The starting design was a nanobody, modeled against the PurS subunit of phosphoribosylformylglycinamidine synthase from Pyrodictiaceae, an enzyme of purine synthesis. Every pose and every binding result in these notes was computed from modeled complexes of the two proteins; nothing was measured. Residues were numbered sequentially along each chain shown.

Target, PurS: MPRHRVLVIVTYKPSARDPEGETLAAELRRLGYTWVQGIRAGKAFIVEVEAETREEAEKLVKEMAHETRLFNPAVHTLLVIPLA

Starting binder: QVQLVEYGGGSVQAGGYLRLSCVASGSISDFLRMGWYRQAPGKERELVASITFSGRTNYADSVKGRFTISRDNAKNTVYLQMNSLKPEDTAVYYCAATTFDDDERLYWGQGTQVTVSS

Co-folded model of the target and the binder:
Amino acid sequence: MPRHRVLVIVTYKPSARDPEGETLAAELRRLGYTWVQGIRAGKAFIVEVEAETREEAEKLVKEMAHETRLFNPAVHTLLVIPLA
Amino acid sequence: QVQLVEYGGGSVQAGGYLRLSCVASGSISDFLRMGWYRQAPGKERELVASITFSGRTNYADSVKGRFTISRDNAKNTVYLQMNSLKPEDTAVYYCAATTFDDDERLYWGQGTQVTVSS
Repeated sequence: MPRHRVLVIVTYKPSARDPEGETLAAELRRLGYTWVQGIRAGKAFIVEVEAETREEAEKLVKEMAHETRLFNPAVHTLLVIPLA
Repeated sequence: QVQLVEYGGGSVQAGGYLRLSCVASGSISDFLRMGWYRQAPGKERELVASITFSGRTNYADSVKGRFTISRDNAKNTVYLQMNSLKPEDTAVYYCAATTFDDDERLYWGQGTQVTVSS
């Protein structure tokens, strides 16, 4: 069974507060990086999974994320990217 | 858009069996979760059984051991095998699905009647 690496990124939805991102953006602007318009902070997971294809691996990881509360779809956005 | 069509409803005596089918307009591999809900007259619609892309299942307590949900990707179909049917199982049975792309939207079929007489 081929192994695949899948990147999972969990961030807050645009409508939800992101205090970590807000704080970091404000701090960077104070340091002179005034072109920073905003930052969305989050968590990333690199998941190794056995699957026949990349497409199957992506679907398995998405299912796992939804089923195990890896993220809360009410307040989070999930981005899933298969890696080489 | 997504279309779900139920088949296999009908009338049966208590202790009998039926098998429901749900055929999707697209590949069932595109659904995160598919399942069956039922609604008896005067009652709220309730989950009966569901199955995920990987085959993980969930059942209502009232049907555990009697009903089995399964999927057949070659036939693009999700089945509900209903054994040891009781009059209390009488309801309209609805196929439902959630896609990987929009997990906040639940798609519904039109329903199929199941009637269990004593």

The binder sat mainly along a target helix that displays acids (Glu56, Glu63, Glu67), lysines (Lys59, Lys62), Leu60 and His66. From CDR1, the backbone of binder Ser29 hydrogen-bonded to Lys59, Asp30 formed a salt bridge with the same lysine, Leu32 rested on Glu63 and His66, and Arg33 paired with Glu67. From CDR2, Thr52 and Ser54 hydrogen-bonded to Glu63, while Phe53 covered Glu56, Lys59 and Leu60 and added a backbone hydrogen bond to Glu63. From CDR3, Phe100 lay against Lys59 and Lys62, Asp103 met His66, and Glu104 formed a salt bridge with Lys13, on a target loop.

The first variant carried Ser29Ala + Asp30Asn + Leu32Ile + Phe53Tyr. Predicted affinity was about level with the start, so the start remained the current lead. Ala29 and Asn30 were left with only a slight touch on Lys59, in Asn30's case probably because the swap removed the negative charge. Ile32 kept Glu63 and His66 and reached Glu67; Tyr53 kept Lys59, Leu60 and the backbone bond to Glu63 but left Glu56. In CDR3, Glu104 exchanged Lys13 for His66 and Arg69, and Asp103 let go of His66. These gains and losses may have offset one another.

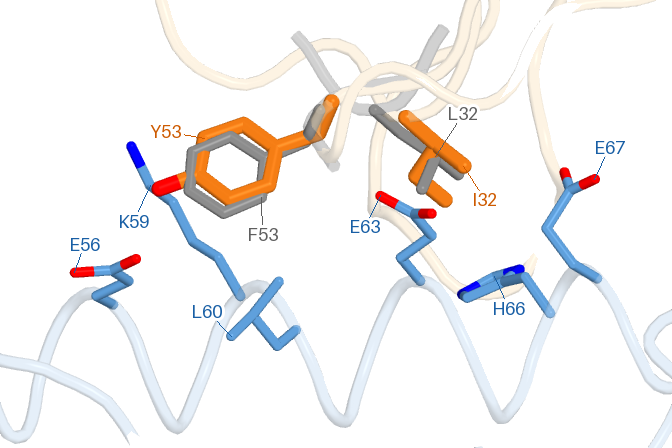
Close-up of Phe53Tyr and Leu32Ile, with the old side chains gray, the new ones orange, and target residues Glu56, Lys59, Leu60, Glu63, His66 and Glu67 blue. The close-ups each come from a single predicted structure, whose polar contacts are dashed; some don't hold up in repeat predictions, and the text doesn't count them.

Next came Phe53Asp + Phe100Tyr. Computed binding went down, and the lead stood. Phe53 had been lying over Glu56, Lys59 and Leu60, and Phe100 over the two lysines. The model gave no dependable placement for the variant, so its new contacts can't be read. An acid at 53 would probably suit a spot between Glu56 and Glu63 poorly, though the swap at 100 came with it.

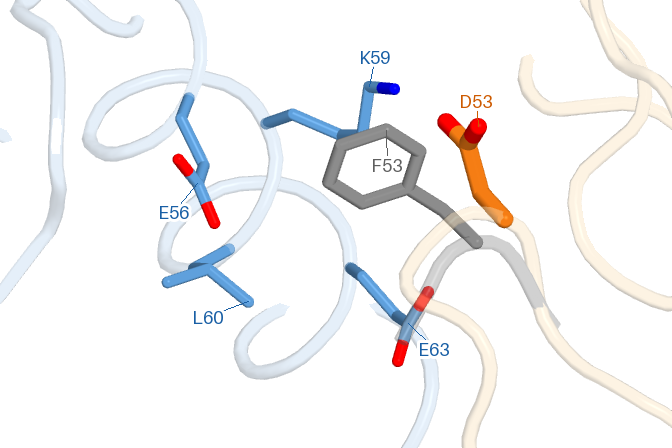
Close-up of Phe53Asp beside target residues Glu56, Lys59, Leu60 and Glu63.

Thr99Ser + Asp102Ser followed, both in CDR3. This pair was predicted to boost binding, and it became the current lead. Neither original residue had a steady target contact. Ser99 still had none, but the side chain of Ser102 now hydrogen-bonded to the backbone of Leu78, on a target strand. Around it, Phe100 gained a backbone hydrogen bond to His66, and Glu104 moved from Lys13 to His66 as Asp103 withdrew. The new bond at 102 is a plausible source of the gain, but the two swaps were never separated.

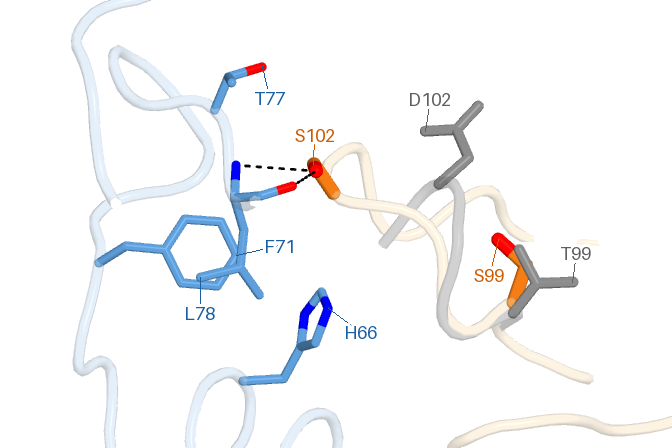
Close-up of Asp102Ser and Thr99Ser, with the old binder laid onto the new pose and target residues His66, Phe71, Thr77 and Leu78 drawn.

In CDR2, the next variant made Thr52Ser + Thr57Ile. Predicted affinity rose again, and both swaps were carried forward. Thr52 had hydrogen-bonded to Glu63 while leaning on Glu63 and Glu67; the smaller Ser52 kept the hydrogen bond and the contact with Glu63 but gave up Glu67. Position 57 had no steady target contact before or after. The listed contacts therefore don't explain the improvement.

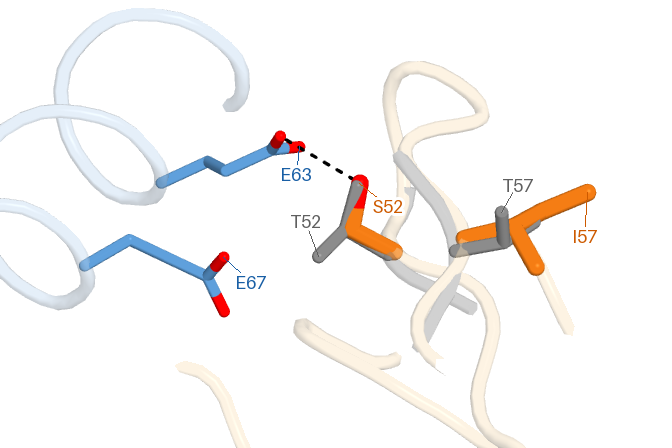
Close-up of Thr52Ser and Thr57Ile, with target residues Glu63 and Glu67 drawn.

Leu32Asp + Asp103Gly was then tried. It brought a large predicted loss, and the lead was unchanged. Leu32 had rested on Glu63 and His66, whereas Asp103 had no steady contact in this lead. No reliable pose emerged for the variant. A negative charge at 32, facing Glu63 with Glu67 nearby, was probably unfavorable.

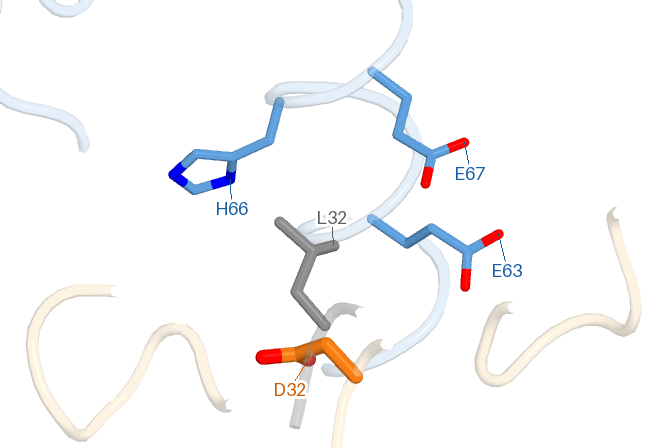
Close-up of Leu32Asp, with target residues Glu63, His66 and Glu67 drawn.

The next pair was Ser29Gly + Ser54Thr. Computed binding went down sharply, and neither swap was kept. Gly29 lost the backbone hydrogen bond to Lys59. Thr54 retained both of the hydrogen bonds that Ser54 made to Glu63 and even leaned on Leu60 and Glu63. Meanwhile, Phe53 slipped off Glu56 and Leu60, and Ser52 lost its packing against Glu63. The extra bulk at 54 may have disturbed its neighbors, but the glycine could equally have contributed.

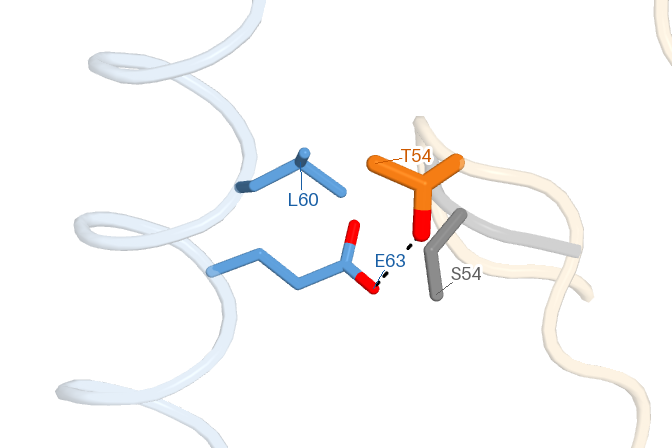
Close-up of Ser54Thr, with target residues Leu60 and Glu63 drawn.

Four swaps went in together next: Leu32Ile + Phe53Arg + Ser102Asp + Glu104Phe. Predicted affinity fell far below the lead's, which stayed in place. In the lead, Phe53 covered Glu56, Lys59 and Leu60, Ser102 held the backbone of Leu78, and Glu104 engaged His66 and Arg69. The variant had no trustworthy placement. Arginine at 53 could in principle meet the nearby acids, but it would also face Lys59, and the other three swaps hide its own effect.

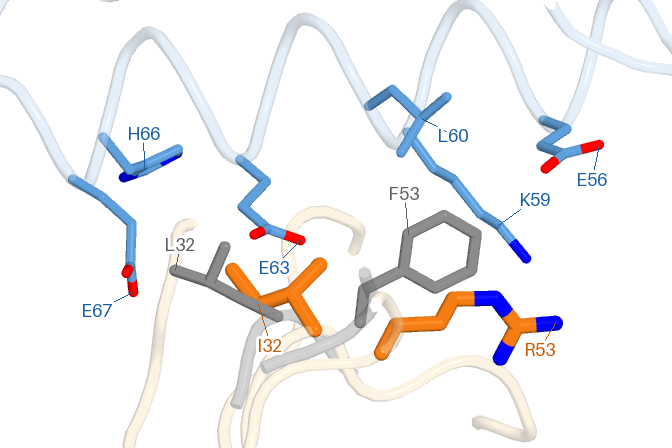
Close-up of Phe53Arg and Leu32Ile, with the variant laid onto the earlier design's pose and target residues Glu56, Lys59, Leu60, Glu63, His66 and Glu67 drawn.

Ser102Trp + Glu104Gln changed CDR3 alone. Binding was predicted to drop heavily, so the lead held. Serine at 102 had been small enough to sit at the strand and bond to the backbone of Leu78; tryptophan is far larger and may not have fitted. Gln104 also gave up the charge that Glu104 had used against Arg69. The pose was too uncertain to show which change mattered more.

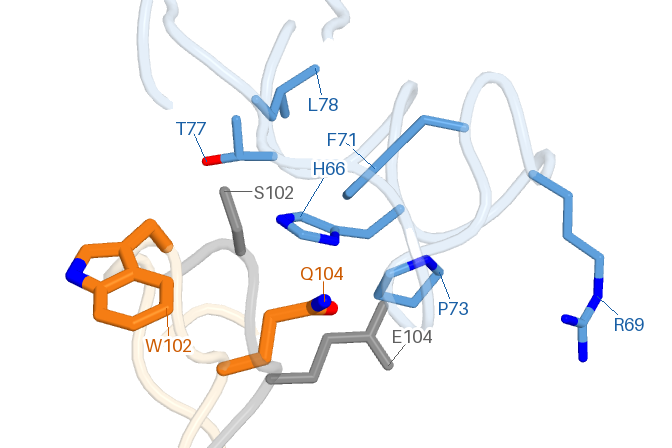
Close-up of Glu104Gln and Ser102Trp, with target residues His66, Arg69, Phe71, Pro73, Thr77 and Leu78 drawn.

The following variant combined Ser29Thr + Phe31Leu + Ile57Thr + Ser102Asp. It gave another large predicted loss, and nothing was carried forward. Phe31 and Ile57 had no steady target contact in the lead, while Ser29 held Lys59 through its backbone and Ser102 held Leu78. The new arrangement could not be modeled with confidence, and with four swaps at once the cause stays open.

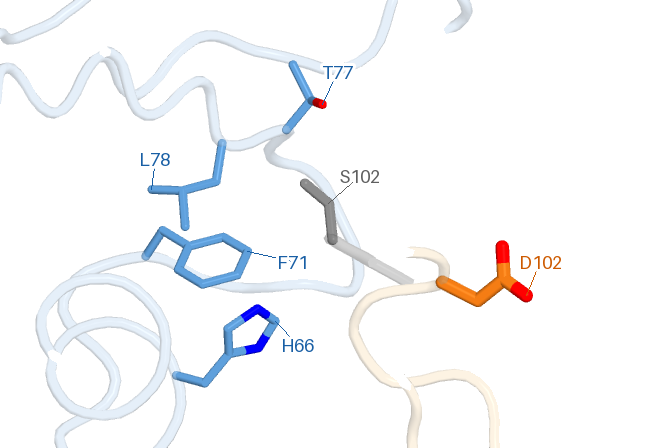
Close-up of Ser102Asp, with the variant laid onto the earlier design's pose and target residues His66, Phe71, Thr77 and Leu78 drawn.

Arg33Asn + Phe53Ala came next. Computed binding went down by a wide margin, and the lead remained. Arg33 had formed a salt bridge with Glu67, and Phe53 had supplied a broad aromatic surface over Glu56, Lys59 and Leu60. Asparagine carries no charge and alanine offers little surface, so both sites probably lost something useful, although the model offered no firm pose to confirm it.

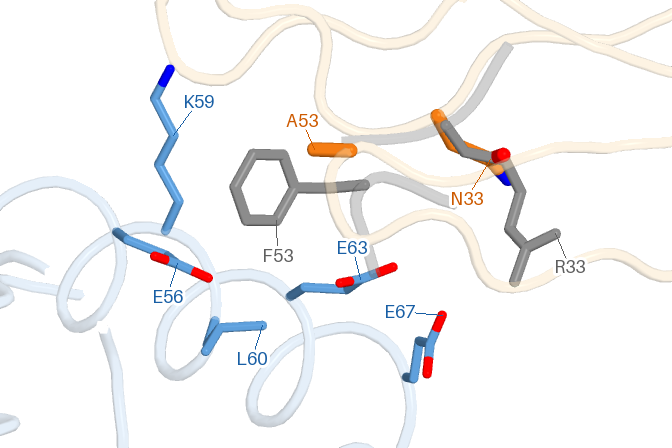
Close-up of Phe53Ala and Arg33Asn, with target residues Glu56, Lys59, Leu60, Glu63 and Glu67 drawn.

Arg56Ile + Ser102Asp was the next test. Predicted affinity fell, and the lead was retained. Position 56 only grazed Glu63 with either residue. Asp102 had no steady target contact, so the bond to the backbone of Leu78 was gone. Glu104 also lost His66 and Arg69, while Leu32 gained Glu67, Phe100 gained Glu63 and Asp103 regained His66. Losing the strand contact is a likely part of the deficit.

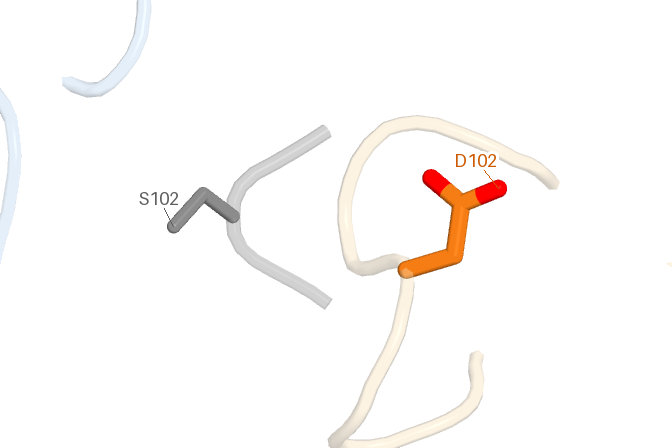
Close-up of Ser102Asp, with the old binder laid onto the new pose and no target residue close enough to be drawn.

With Ser29Asn + Arg33Leu, attention returned to CDR1. The pair was predicted to diminish binding greatly, and the lead stood. Leu33 could not replace the salt bridge between Arg33 and Glu67, since it has no charge. Ser29 had contributed a backbone hydrogen bond to Lys59, but what Asn29 did is unknown because no pose was dependable.

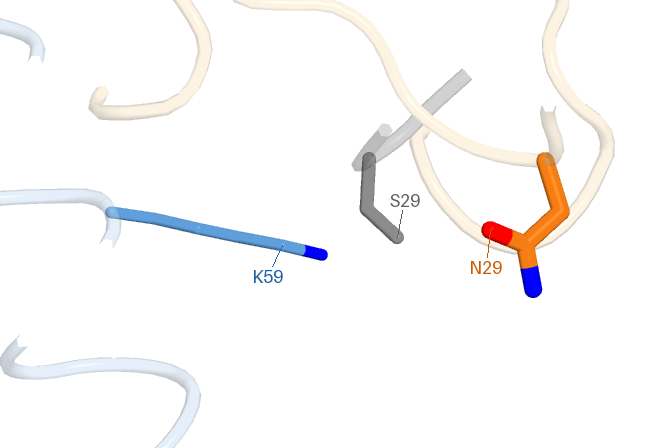
Close-up of Ser29Asn, with the variant laid onto the earlier design's pose and target residue Lys59 drawn.

Ser54Asn + Ser102Thr altered two serines that each touched the target. A large loss was predicted, and both serines stayed. Ser54 had bonded to Glu63 through backbone and side chain, and Ser102 to the backbone of Leu78. Both replacements are polar but bulkier, which hints that space is limited at one site or both. The uncertain pose could not settle which.

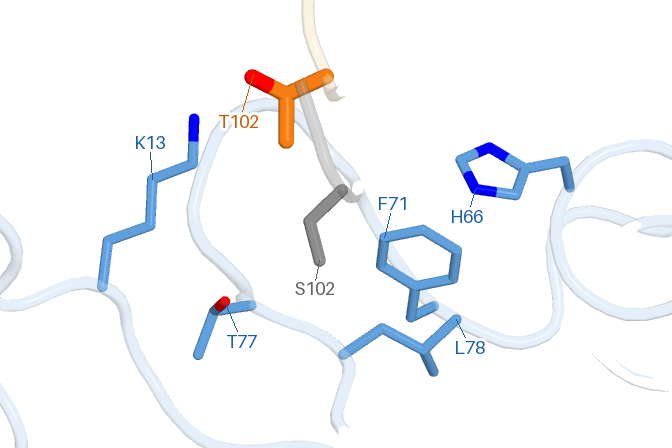
Close-up of Ser102Thr, with target residues Lys13, His66, Phe71, Thr77 and Leu78 drawn.

The next variant, Ser52Asn + Ser54Asn, changed both CDR2 serines facing Glu63. Predicted affinity again fell far short of the lead, which did not change. Each serine had hydrogen-bonded to that glutamate. Asparagine can hydrogen-bond too, so polarity alone was evidently not enough; its greater size may have been the problem, but no clear pose was found.

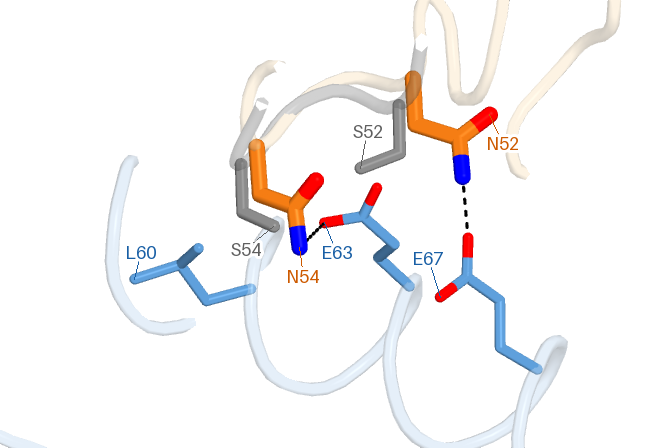
Close-up of Ser54Asn and Ser52Asn, with target residues Leu60, Glu63 and Glu67 drawn.

Leu32Tyr + Asn58Lys + Thr98Arg + Glu104Gly spanned all three loops. Computed binding went up, and all four swaps entered the current lead. Tyr32 kept Glu63 and His66 and extended to Glu67, on which Arg33 now also packed. Lys58 just grazed Glu67, and Arg98 had no steady contact. Gly104 gave up nearly everything Glu104 had done with His66 and Arg69. Phe100 added Glu63, and its backbone bond to His66 passed to Asp101. Tyrosine's larger aromatic surface may have helped, but the four swaps were not tested apart.

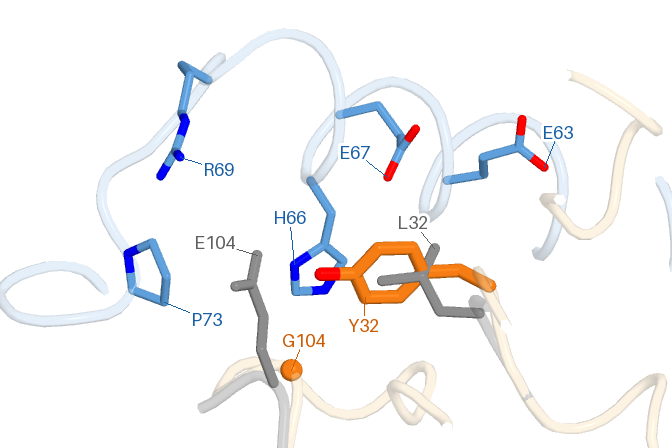
Close-up of Leu32Tyr and Glu104Gly, with target residues Glu63, His66, Glu67, Arg69 and Pro73 drawn.

Against this lead, Arg33His + Ser52Lys was tried. The result was a steep predicted loss, and the lead was kept. Lys52 did form a salt bridge with Glu67 and packed on Glu63 and Glu67, but His33 had no steady contact. The positive charge had in effect moved from 33 to 52, at the cost of Ser52's hydrogen bond to Glu63. Asp101 and Ser102 also lost their bonds to His66 and Leu78, so the new salt bridge apparently did not compensate.

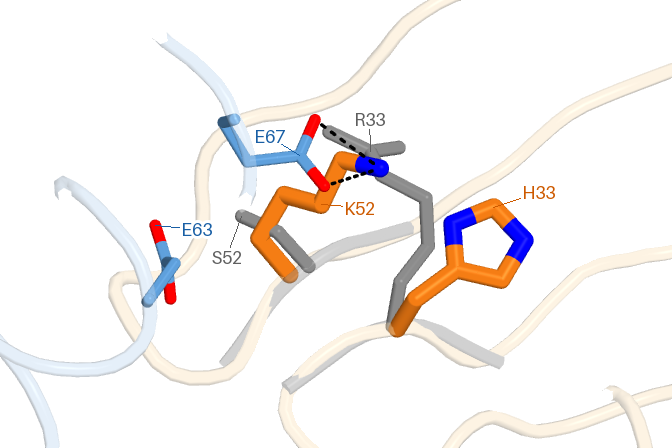
Close-up of Ser52Lys and Arg33His, with target residues Glu63 and Glu67 drawn.

Tyr32Glu + Ser102Asn followed. Predicted affinity dropped by a large amount, and Tyr32 and Ser102 remained. Glu32 still touched Glu63, His66 and Glu67, but it brought a like charge close to both acids, and Arg33 stopped packing on Glu67. Asn102 kept the hydrogen bond to the backbone of Leu78 and packed on that residue as well. Charge repulsion at 32 is the likelier reason, though Asn102 cannot be cleared.

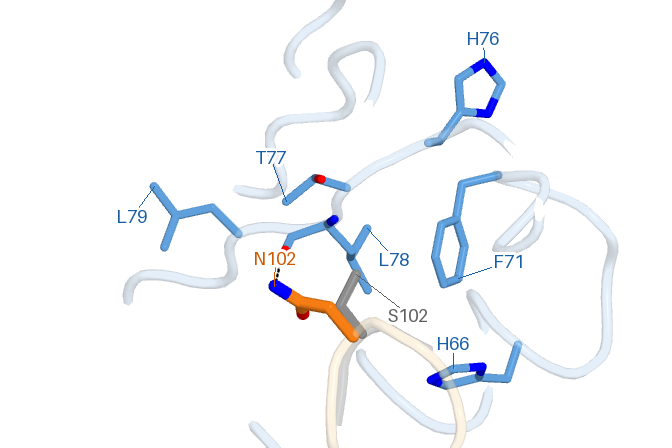
Close-up of Ser102Asn, with target residues His66, Phe71, His76, Thr77, Leu78 and Leu79 drawn.

Ser52Ile + Asp101Glu was the next combination. It was predicted to weaken binding severely, and the lead did not move. Ile52 still packed on Glu63 but, having no polar side chain, lost the hydrogen bond. Glu101 kept the backbone bond to His66. Elsewhere, Arg33 lost its packing on Glu67 and Asp103 its salt bridge with Lys13. The missing hydrogen bond at 52 probably hurt, but the share due to Glu101 is unknown.

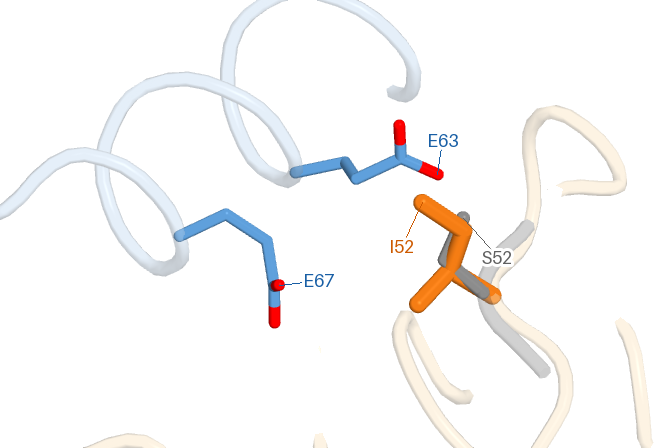
Close-up of Ser52Ile, with target residues Glu63 and Glu67 drawn.

Arg33Asn + Phe100Thr was then modeled. Computed binding went far down, and neither swap was adopted. Asn33 merely brushed Glu67, without the salt bridge. Thr100 touched Lys62 and His66 but no longer covered Lys59 or Glu63. Asp30 switched from Lys59 to Lys62, and the bonds from Asp101 to His66 and from Ser102 to Leu78 disappeared. Losing charge at 33 and aromatic surface at 100 fits the result, but the two effects cannot be divided.

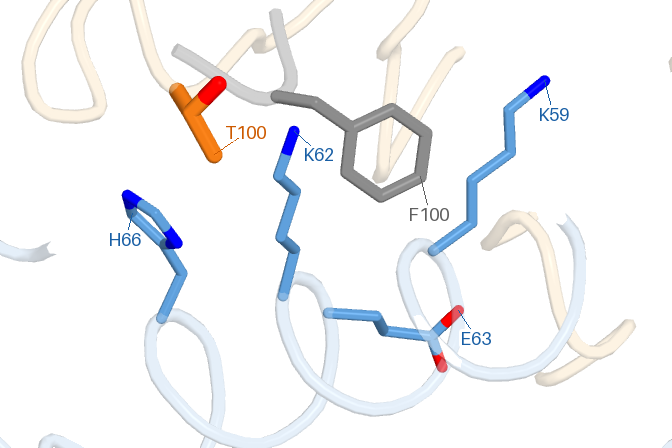
Close-up of Phe100Thr, with target residues Lys59, Lys62, Glu63 and His66 drawn.

The overall best was therefore the variant that introduced Tyr32, Lys58, Arg98 and Gly104, built on Ser99, Ser102, Ser52 and Ile57. Its predicted affinity was far above that of the start, and its modeled interface was held with moderate confidence.

Best design: QVQLVEYGGGSVQAGGYLRLSCVASGSISDFYRMGWYRQAPGKERELVASISFSGRIKYADSVKGRFTISRDNAKNTVYLQMNSLKPEDTAVYYCAARSFDSDGRLYWGQGTQVTVSS

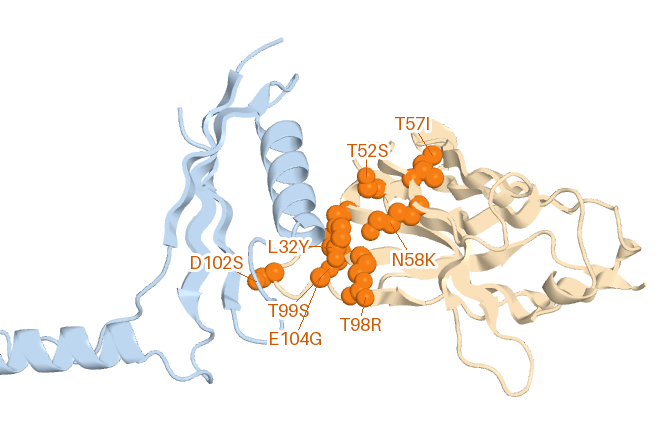
The whole final complex, with the target pale blue, the binder pale orange, and the side chains that differ from the start shown as orange spheres.

For this target, the predictions favor a binder that matches the helix's alternating charges and also reaches the strand at Leu78. At 33, they favor arginine, which can pair with Glu67; asparagine, leucine and histidine all appeared in variants with large predicted losses. At 32, an uncharged side chain that covers Glu63 and His66 looks suitable, with tyrosine in the best design and acids best avoided.

At 53 and 100, aromatic surface over the lysines and their neighbors is favored. Tyr53 appeared in a variant level with the start, whereas aspartate, arginine and alanine at 53 all accompanied losses, as did threonine at 100. Tyr100 was tried only alongside Asp53, so it remains unresolved.

Small serines seem to suit 52 and 54, facing Glu63, and 102, facing the backbone of Leu78. Bulkier or charged replacements there came with predicted losses, even in some cases where hydrogen bonds survived. Ser52 did follow a threonine that had served the earlier leads, so the preference there is one of degree.

Other positions are less certain. Asp30 and the backbone at 29 meet Lys59, yet changing both, along with two other residues, left predicted affinity about level. Glu104 made several contacts, but glycine took its place in the best design. Because every variant combined swaps, these preferences would be best checked one residue at a time.